The target is a bacterial HEPN domain-containing protein.

Target sequence: MRTPEQVKWDFVQQWRDKARKDLAAGAVLLKEEFEDYDNVGFHAQQAAEKFIKAFLVRHQIEFPKSHDIALLRQLVARVDSRLAEKLAIADALTPYGVEFRYPGDLPAVSQGDGEKALRLAQQTRDLIMESLKSYLDAGRPGGGEPGKK

Starting minibinder sequence: MTLKEVIEGDEKQLREYIFFLKVAINARDDWDKEEVEKEIKELNLLIEQAESLLKSLKAFYKKNQ

Folding the sequences together gives this model.
Amino acid sequence: MRTPEQVKWDFVQQWRDKARKDLAAGAVLLKEEFEDYDNVGFHAQQAAEKFIKAFLVRHQIEFPKSHDIALLRQLVARVDSRLAEKLAIADALTPYGVEFRYPGDLPAVSQGDGEKALRLAQQTRDLIMESLKSYLDAGRPGGGEPGKK
Amino acid sequence: MTLKEVIEGDEKQLREYIFFLKVAINARDDWDKEEVEKEIKELNLLIEQAESLLKSLKAFYKKNQ
Repeated sequence: MRTPEQVKWDFVQQWRDKARKDLAAGAVLLKEEFEDYDNVGFHAQQAAEKFIKAFLVRHQIEFPKSHDIALLRQLVARVDSRLAEKLAIADALTPYGVEFRYPGDLPAVSQGDGEKALRLAQQTRDLIMESLKSYLDAGRPGGGEPGKK
Repeated sequence: MTLKEVIEGDEKQLREYIFFLKVAINARDDWDKEEVEKEIKELNLLIEQAESLLKSLKAFYKKNQ
């Protein structure tokens, strides 16, 4: 049976890994001759959301199952208002998630829009991973050999 | 990562959204009503978006076989 600290460590890793897969998926779609960059935007939005969730889990902040980046960023502010301010860049990804996917109502996402979306998700990754660095570098609590590299 | 693996990952994510929607609907009378209704609305939007993106991506994949 895992301890609560081990469960938390494992979930932080799972959210981070899922977010990394979304970034990789976005990069693949950019290189394909797909020319519908809505999918790149979607993956960028998903990556940013999941990186932020990794932070919230690390700090034991409950979040609703809805995936609103602005809400998640407000929750970050309860722990680290300066990080939440820097994460405001992720708000620009909101259109790729929920509101801008109605058929026929919005212009197609350009290649440049997709590239920018992926860059913003990468910047979100970098901010979150820097914040998590000491926690992750300490290793899995109690479940292995603490202090080993 | 291959384009097929991207499609498979997106399909898995869609199945997870659908599962969470079913859980939220089943909890409708047992949980905070305002929060549950907001979650249901957002999950329906996420599902609709994911289905639209998958349809487009699958059509592209099949055309380029």

Every structure, and every gain, loss or tie in binding, was computed rather than measured.

## Step 1: D10S

In silico, D10S sharply lowered affinity for the target. Asp10, in the binder's first helix, had formed a hydrogen bond with the target's His43. Serine is shorter and uncharged and may have left that histidine without a partner, but the variant could not be placed reliably on the target. The starting design remained the running best.

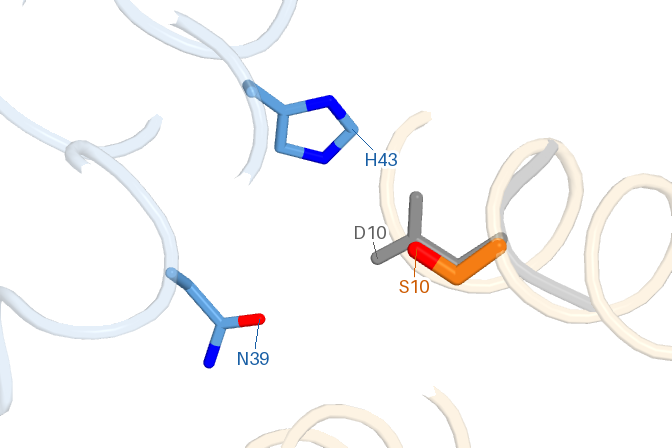
D10S overlaid on the earlier pose near target Asn39 and His43, with the old side chain gray, the new one orange and target residues blue. Each close-up shows one of several predicted models, with close polar atoms joined by dashes; the text follows the consensus of the predictions, so the two can differ.

## Step 2: N64K

The predicted verdict on N64K was improved binding. Asn64, at the end of the binder's second helix, had made no lasting contact with the target. The longer, positively charged lysine formed a salt bridge with the target's Glu32, which probably explained the gain. This variant became the running best.

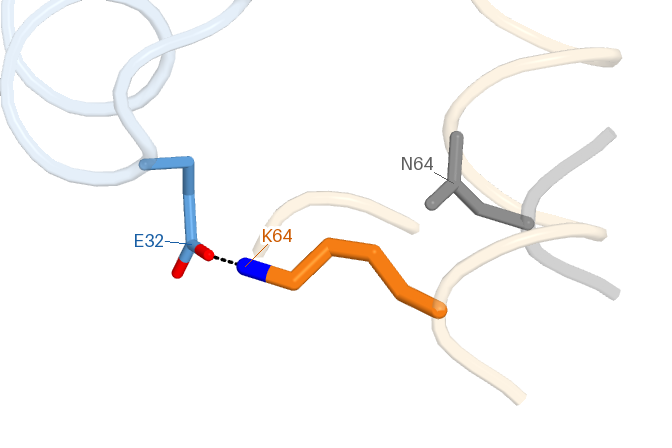
N64K beside target Glu32.

## Step 3: L3F/L53T/F60N

With L3F/L53T/F60N, the binder's modelled hold on the target was much looser. The binder's Leu3 had rested against target Val28, Leu53 against Asn39 and Phe42, and Phe60 against Glu32 and Phe34. Two of these hydrophobic side chains became smaller and polar, plausibly weakening the packing. No dependable bound structure emerged, and no single change could be blamed.

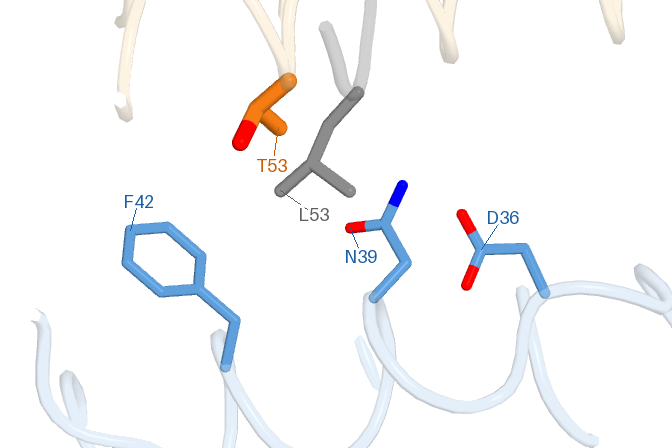
L53T overlaid on the earlier pose near target Asp36, Asn39 and Phe42.

## Step 4: V6A

The calculations gave V6A lower affinity than the running best. Val6 in the first helix had touched the target's Ala25, Val28 and Leu29, whereas alanine reached only Ala25. The binder's Ser56 gained contact with target Phe34, but this apparently did not make up for the poorer coverage of a hydrophobic patch.

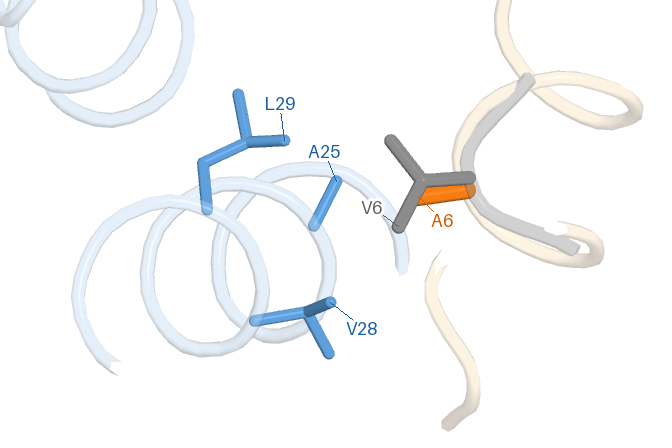
V6A with target Ala25, Val28 and Leu29.

## Step 5: E42D

For E42D, the computed verdict was essentially unchanged binding. Glu42 in the second helix had sat near the like charge of the target's Glu99. The shorter aspartate packed against target His67 and Val98 but stayed close to that charge. Elsewhere, the binder's Lys38 paired with Glu99 and its Val6 lost target Leu29. Gains and losses may have cancelled, and the change was not kept.

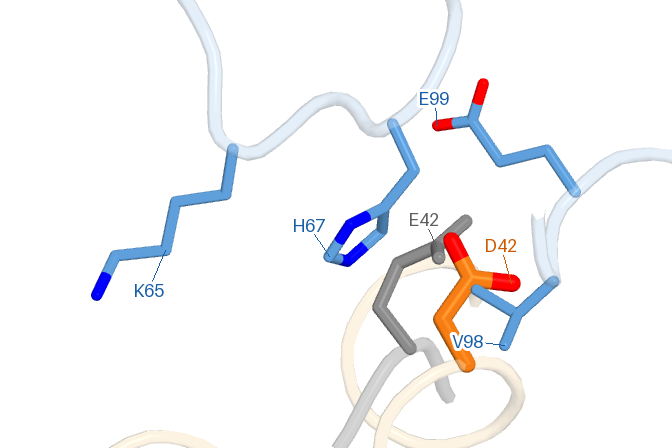
E42D among target Lys65, His67, Val98 and Glu99.

## Step 6: L53F

L53F tightened the binder's predicted hold. Leu53, in the second helix, had lain against the target's Asn39 and Phe42. Phenylalanine kept both and also reached Asp36 and Asp38, suggesting that its broad ring filled the site better. The binder's Gln49 also gained a hydrogen bond to target Arg101, and Ser56 met target Phe34. The change joined the running best.

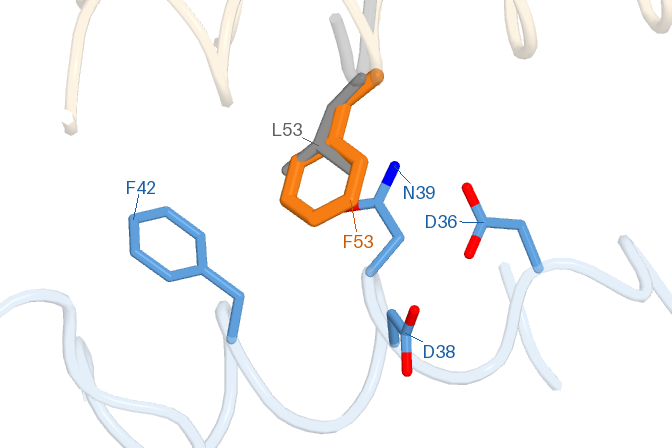
L53F with target Asp36, Asp38, Asn39 and Phe42.

## Step 7: D10L/E42T/Q49E

In silico, D10L/E42T/Q49E caused a large drop in affinity. The binder's Thr42 replaced a repulsion with a hydrogen bond to target Glu99, and Glu49 formed a salt bridge with target Arg101 but gave up packing on Phe42. Leu10, unable to hydrogen-bond through its side chain, only grazed target His43. That loss echoed step 1, although the changes were not separated here.

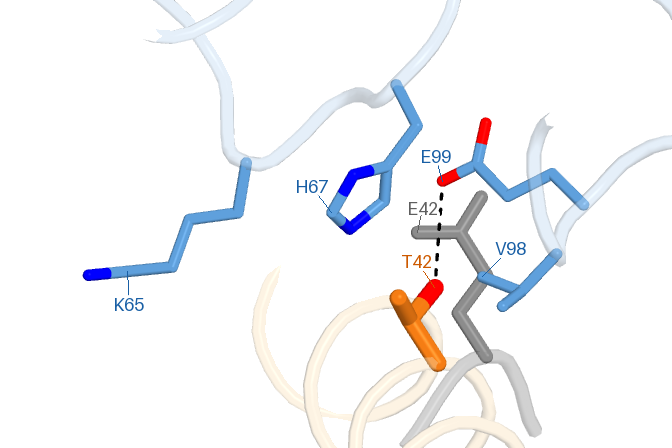
E42T among target Lys65, His67, Val98 and Glu99.

## Step 8: E42D/A59P/K63A

The modelled verdict on E42D/A59P/K63A was greatly reduced binding, with no trustworthy placement on the target. E42D alone had been neutral, and neither Ala59 nor Lys63 of the binder had made steady target contact. Proline was the likeliest culprit, because it lacks a backbone amide hydrogen and could have distorted the second helix.

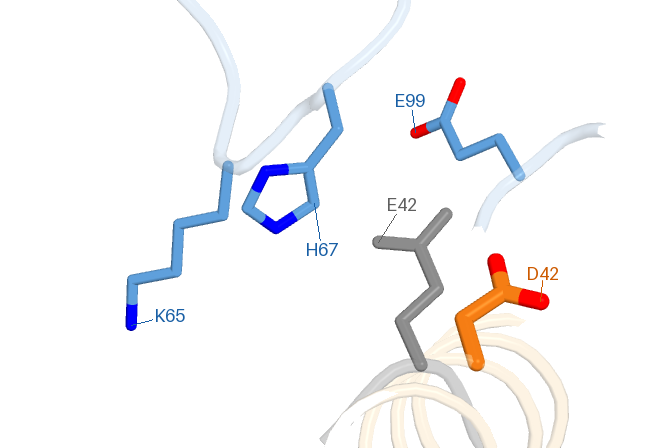
E42D overlaid on the earlier pose near target Lys65, His67 and Glu99.

## Step 9: E39K

Under E39K, the computed hold was looser. Glu39 in the binder's second helix had packed against the target's Lys65 and formed a salt bridge with it. Lysine kept the packing but put two positive charges together. That repulsion probably outweighed a new hydrogen bond between the binder's Glu42 and target His67.

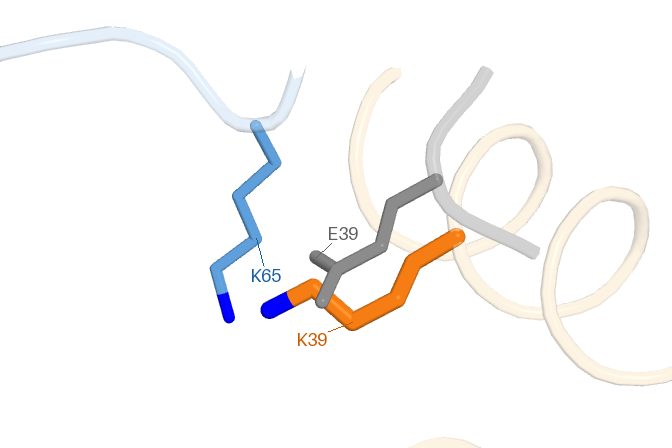
E39K beside target Lys65.

## Step 10: M1T

M1T was predicted to lower affinity steeply. Met1, in the loop preceding the binder's first helix, had stretched across the target's Lys21, Ala24, Ala25 and Val28. Short, polar threonine was presumably unable to cover that largely nonpolar surface, though the variant's position was too uncertain to show its contacts.

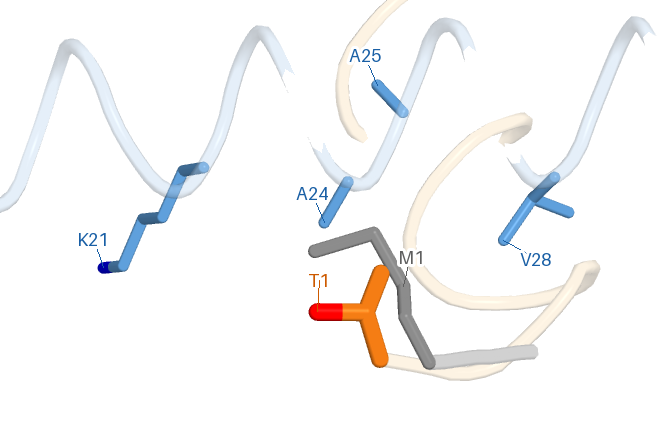
M1T with target Lys21, Ala24, Ala25 and Val28.

## Step 11: Y17W/E42D/L45I

The predicted verdict on Y17W/E42D/L45I was improved binding. The binder's Tyr17 had only brushed target Phe42 and Gln46, while the larger tryptophan packed against both. Asp42 settled against target His67 and Val98, now without the Glu99 repulsion. Ile45 kept leucine's contact with target Val98 and added Arg101, although Gln49 lost its hydrogen bond to that arginine. Fuller packing plausibly drove the gain, and all three changes were carried forward with the credit undivided.

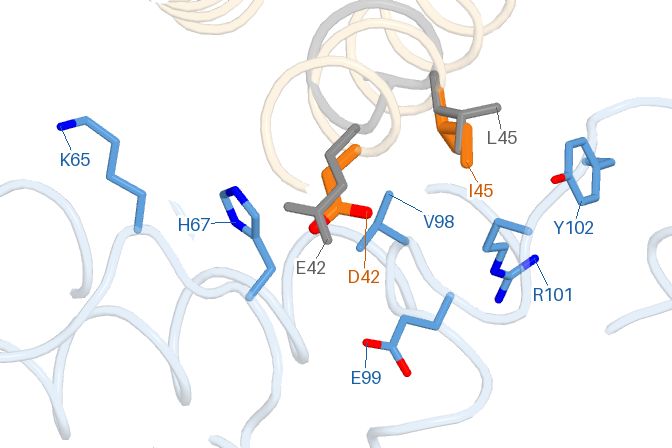
E42D/L45I with target Lys65, His67, Val98, Glu99, Arg101 and Tyr102.

## Step 12: D30I/K33S/K38T

D30I/K33S/K38T left the modelled hold neither tighter nor looser. Binder positions 30 and 33 made no persistent target contact before or after. Thr38 gave up the lysine's salt bridge with target Glu99, suggesting that this pair contributed little. The running best stayed as it was.

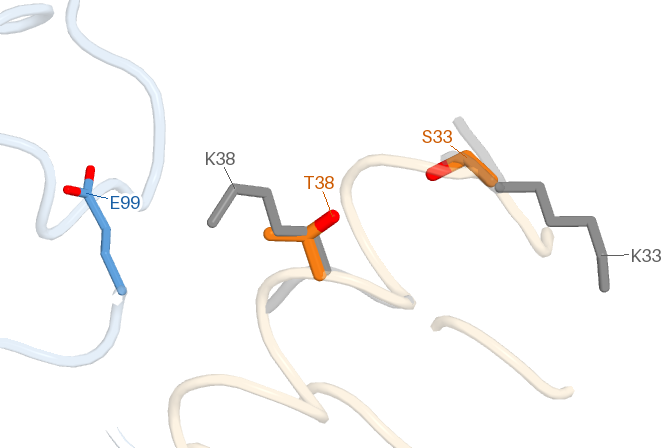
K33S/K38T with target Glu99.

## Step 13: D10K/K38F/F53Y

In silico, D10K/K38F/F53Y scarcely altered affinity. The binder's Lys10 lost the hydrogen bond to target His43, but Tyr53 supplied one, shifting from Asp36, Asp38 and Phe42 toward Leu29 and Phe34. This replacement may explain why losing Asp10 was tolerated here. Phe38 traded the salt bridge with target Glu99 for packing on Lys65, and other polar contacts came and went. None of these changes was kept.

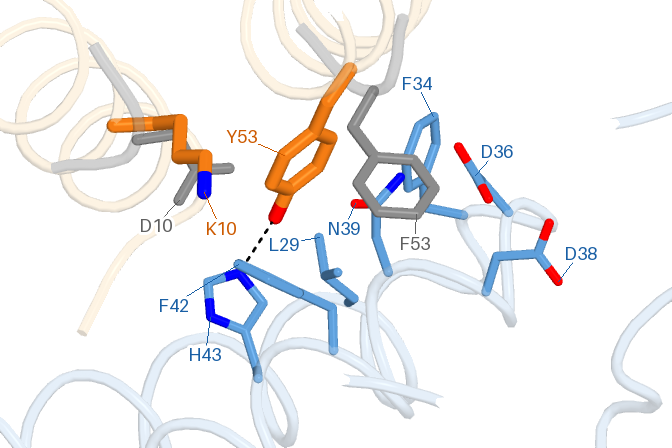
D10K/F53Y with target Leu29, Phe34, Asp36, Asp38, Asn39, Phe42 and His43.

## Step 14: L3M/E16L/K38R

For L3M/E16L/K38R, the computed verdict was reduced binding. At binder position 3, methionine left target Val28 for Leu29 and Glu32. Leu16 could not keep the glutamate's salt bridge with target Lys18, and Arg38 lost the one with Glu99. Since the latter had seemed dispensable in steps 12 and 13, the first-helix changes were the likelier causes.

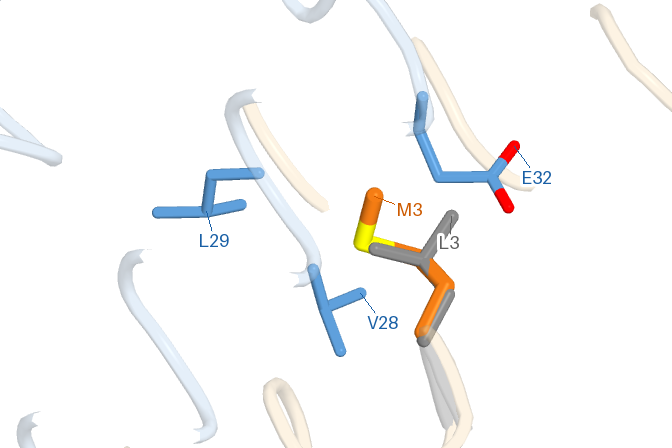
L3M with target Val28, Leu29 and Glu32.

## Step 15: E39K/I45K/L46F

With E39K/I45K/L46F, the predicted hold was far looser. The binder's Lys39 lost touch with target Lys65, and Lys45 abandoned Val98 and Arg101 for Tyr102. Phe46 kept the leucine's contacts with target His67 and Val98 but lost Phe42, while neighbouring Asp42 lost its packing. E39K had already been unfavorable alone, and disturbing the cluster around target Val98 probably added to the cost.

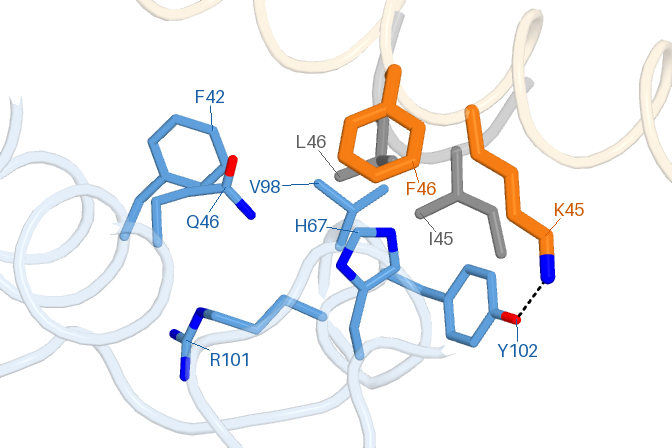
I45K/L46F with target Phe42, Gln46, His67, Val98, Arg101 and Tyr102.

## Step 16: M1K

The model assigned M1K lower affinity. At the binder's N-terminus, lysine kept the methionine's contacts with target Ala24 and Val28 but lost Lys21 and Ala25. Its long hydrocarbon stem may have mimicked methionine in part, which would fit a milder penalty than threonine's, but its charged tip was probably ill suited to this patch.

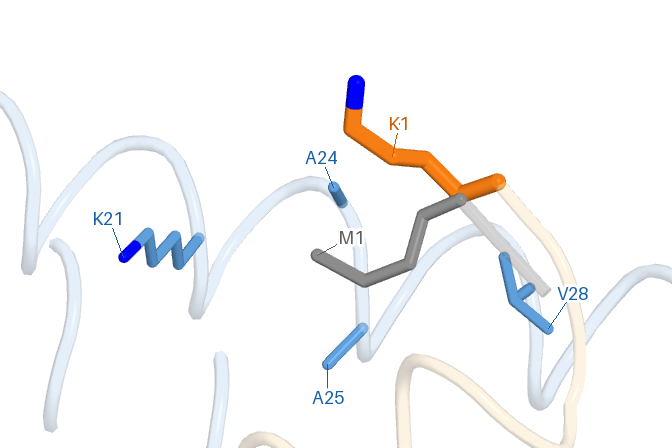
M1K with target Lys21, Ala24, Ala25 and Val28.

## Step 17: V6L/K41E/L46V

The modelled verdict on V6L/K41E/L46V was reduced binding. The binder's Leu6 added target Leu29 to the valine's contacts, but nearby Leu3 lost Val28. The smaller Val46 no longer reached target His67, and Asp42 slipped off Val98. Glu41 gave up only a glancing contact with target Tyr102. Thinner packing may have been responsible, though no change was isolated.

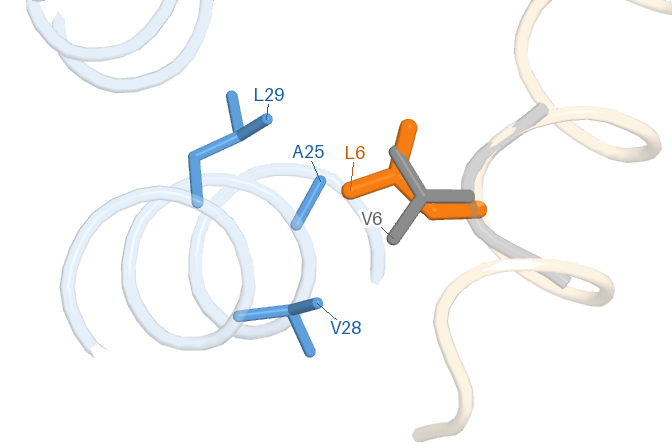
V6L with target Ala25, Val28 and Leu29.

## Step 18: F20D/K41R/Q49R

F20D/K41R/Q49R made the computed hold tighter. The binder's Gln49 had simply rested against target Arg101. Arginine instead formed a salt bridge with target Asp38, packed against Phe42 and hydrogen-bonded to the backbone of Tyr96 and Gly97, as its long stem and multiple donors allow. Binder Asp20 and Arg41 made no steady target contact, so Arg49 was the probable, though unproven, source of the gain. All three entered the running best.

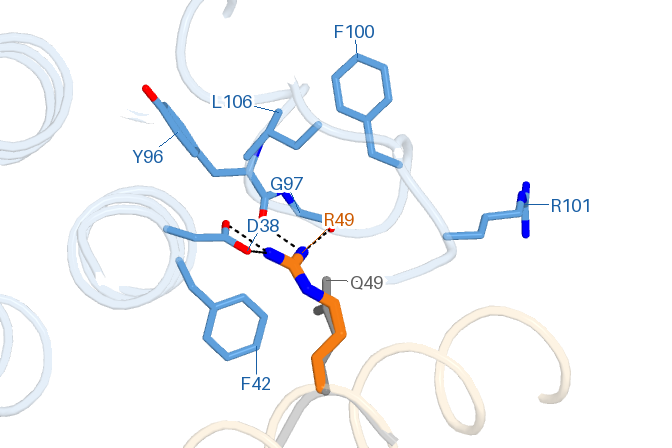
Q49R with target Asp38, Phe42, Tyr96, Gly97, Phe100, Arg101 and Leu106.

## Step 19: L57F

In silico, L57F left affinity about the same. Phenylalanine at this second-helix position touched the target's Leu29 and Phe34, just as leucine had. The binder's Phe53 shifted toward those residues and away from target Asp36, Asp38 and Phe42, so the extra bulk seemed merely to redistribute packing. Leu57 was retained.

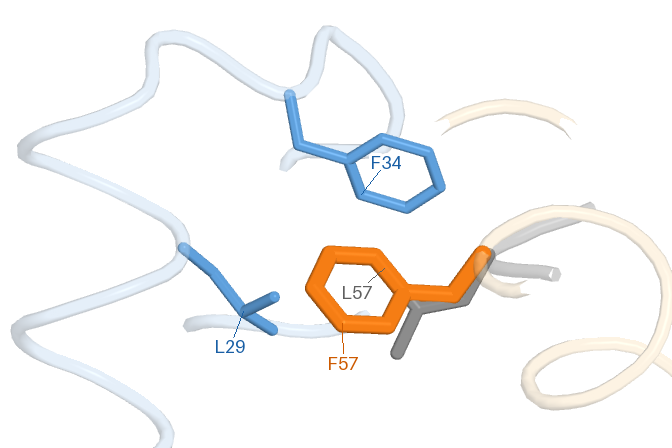
L57F with target Leu29 and Phe34.

## The final design

The best design overall came from step 18. It carried Y17W/F20D/K41R/E42D/L45I/Q49R/L53F/N64K and was predicted to bind far better than the starting design, with a confidently modelled interface.

Final sequence: MTLKEVIEGDEKQLREWIFDLKVAINARDDWDKEEVEKEIRDLNILIERAESFLKSLKAFYKKKQ

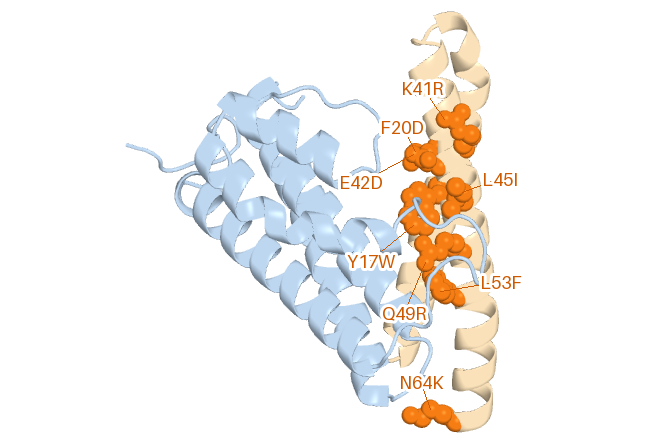
The final complex, with the target pale blue, the binder pale orange and side chains that differ from the start as orange spheres.

## What the target wants

The predictions favored nonpolar coverage of the target helix bearing Ala24, Ala25 and Val28, supplied by the binder's Met1 and Val6. Around target Phe42, they favored aromatic binder residues, clearly at position 53 and probably at 17. The binder's Ile45 and Leu46 covered target Val98, while Leu57 and Phe60 covered Phe34.

The favored polar contacts paired binder Lys64 with target Glu32, Glu39 with Lys65, and probably Arg49 with Asp38 and the nearby backbone. Target His43 appeared to need a hydrogen-bond partner, provided by the binder's Asp10. Binder Gln13 and Glu16 also engaged target Lys50 and Lys18, although a variant lacking both contacts held level.

The predictions argued against shortening the binder's Met1 or Val6, putting a charge at position 1, or placing lysine opposite target Lys65. More tentatively, they disfavored proline in the second helix and small polar residues at binder positions 53 and 60.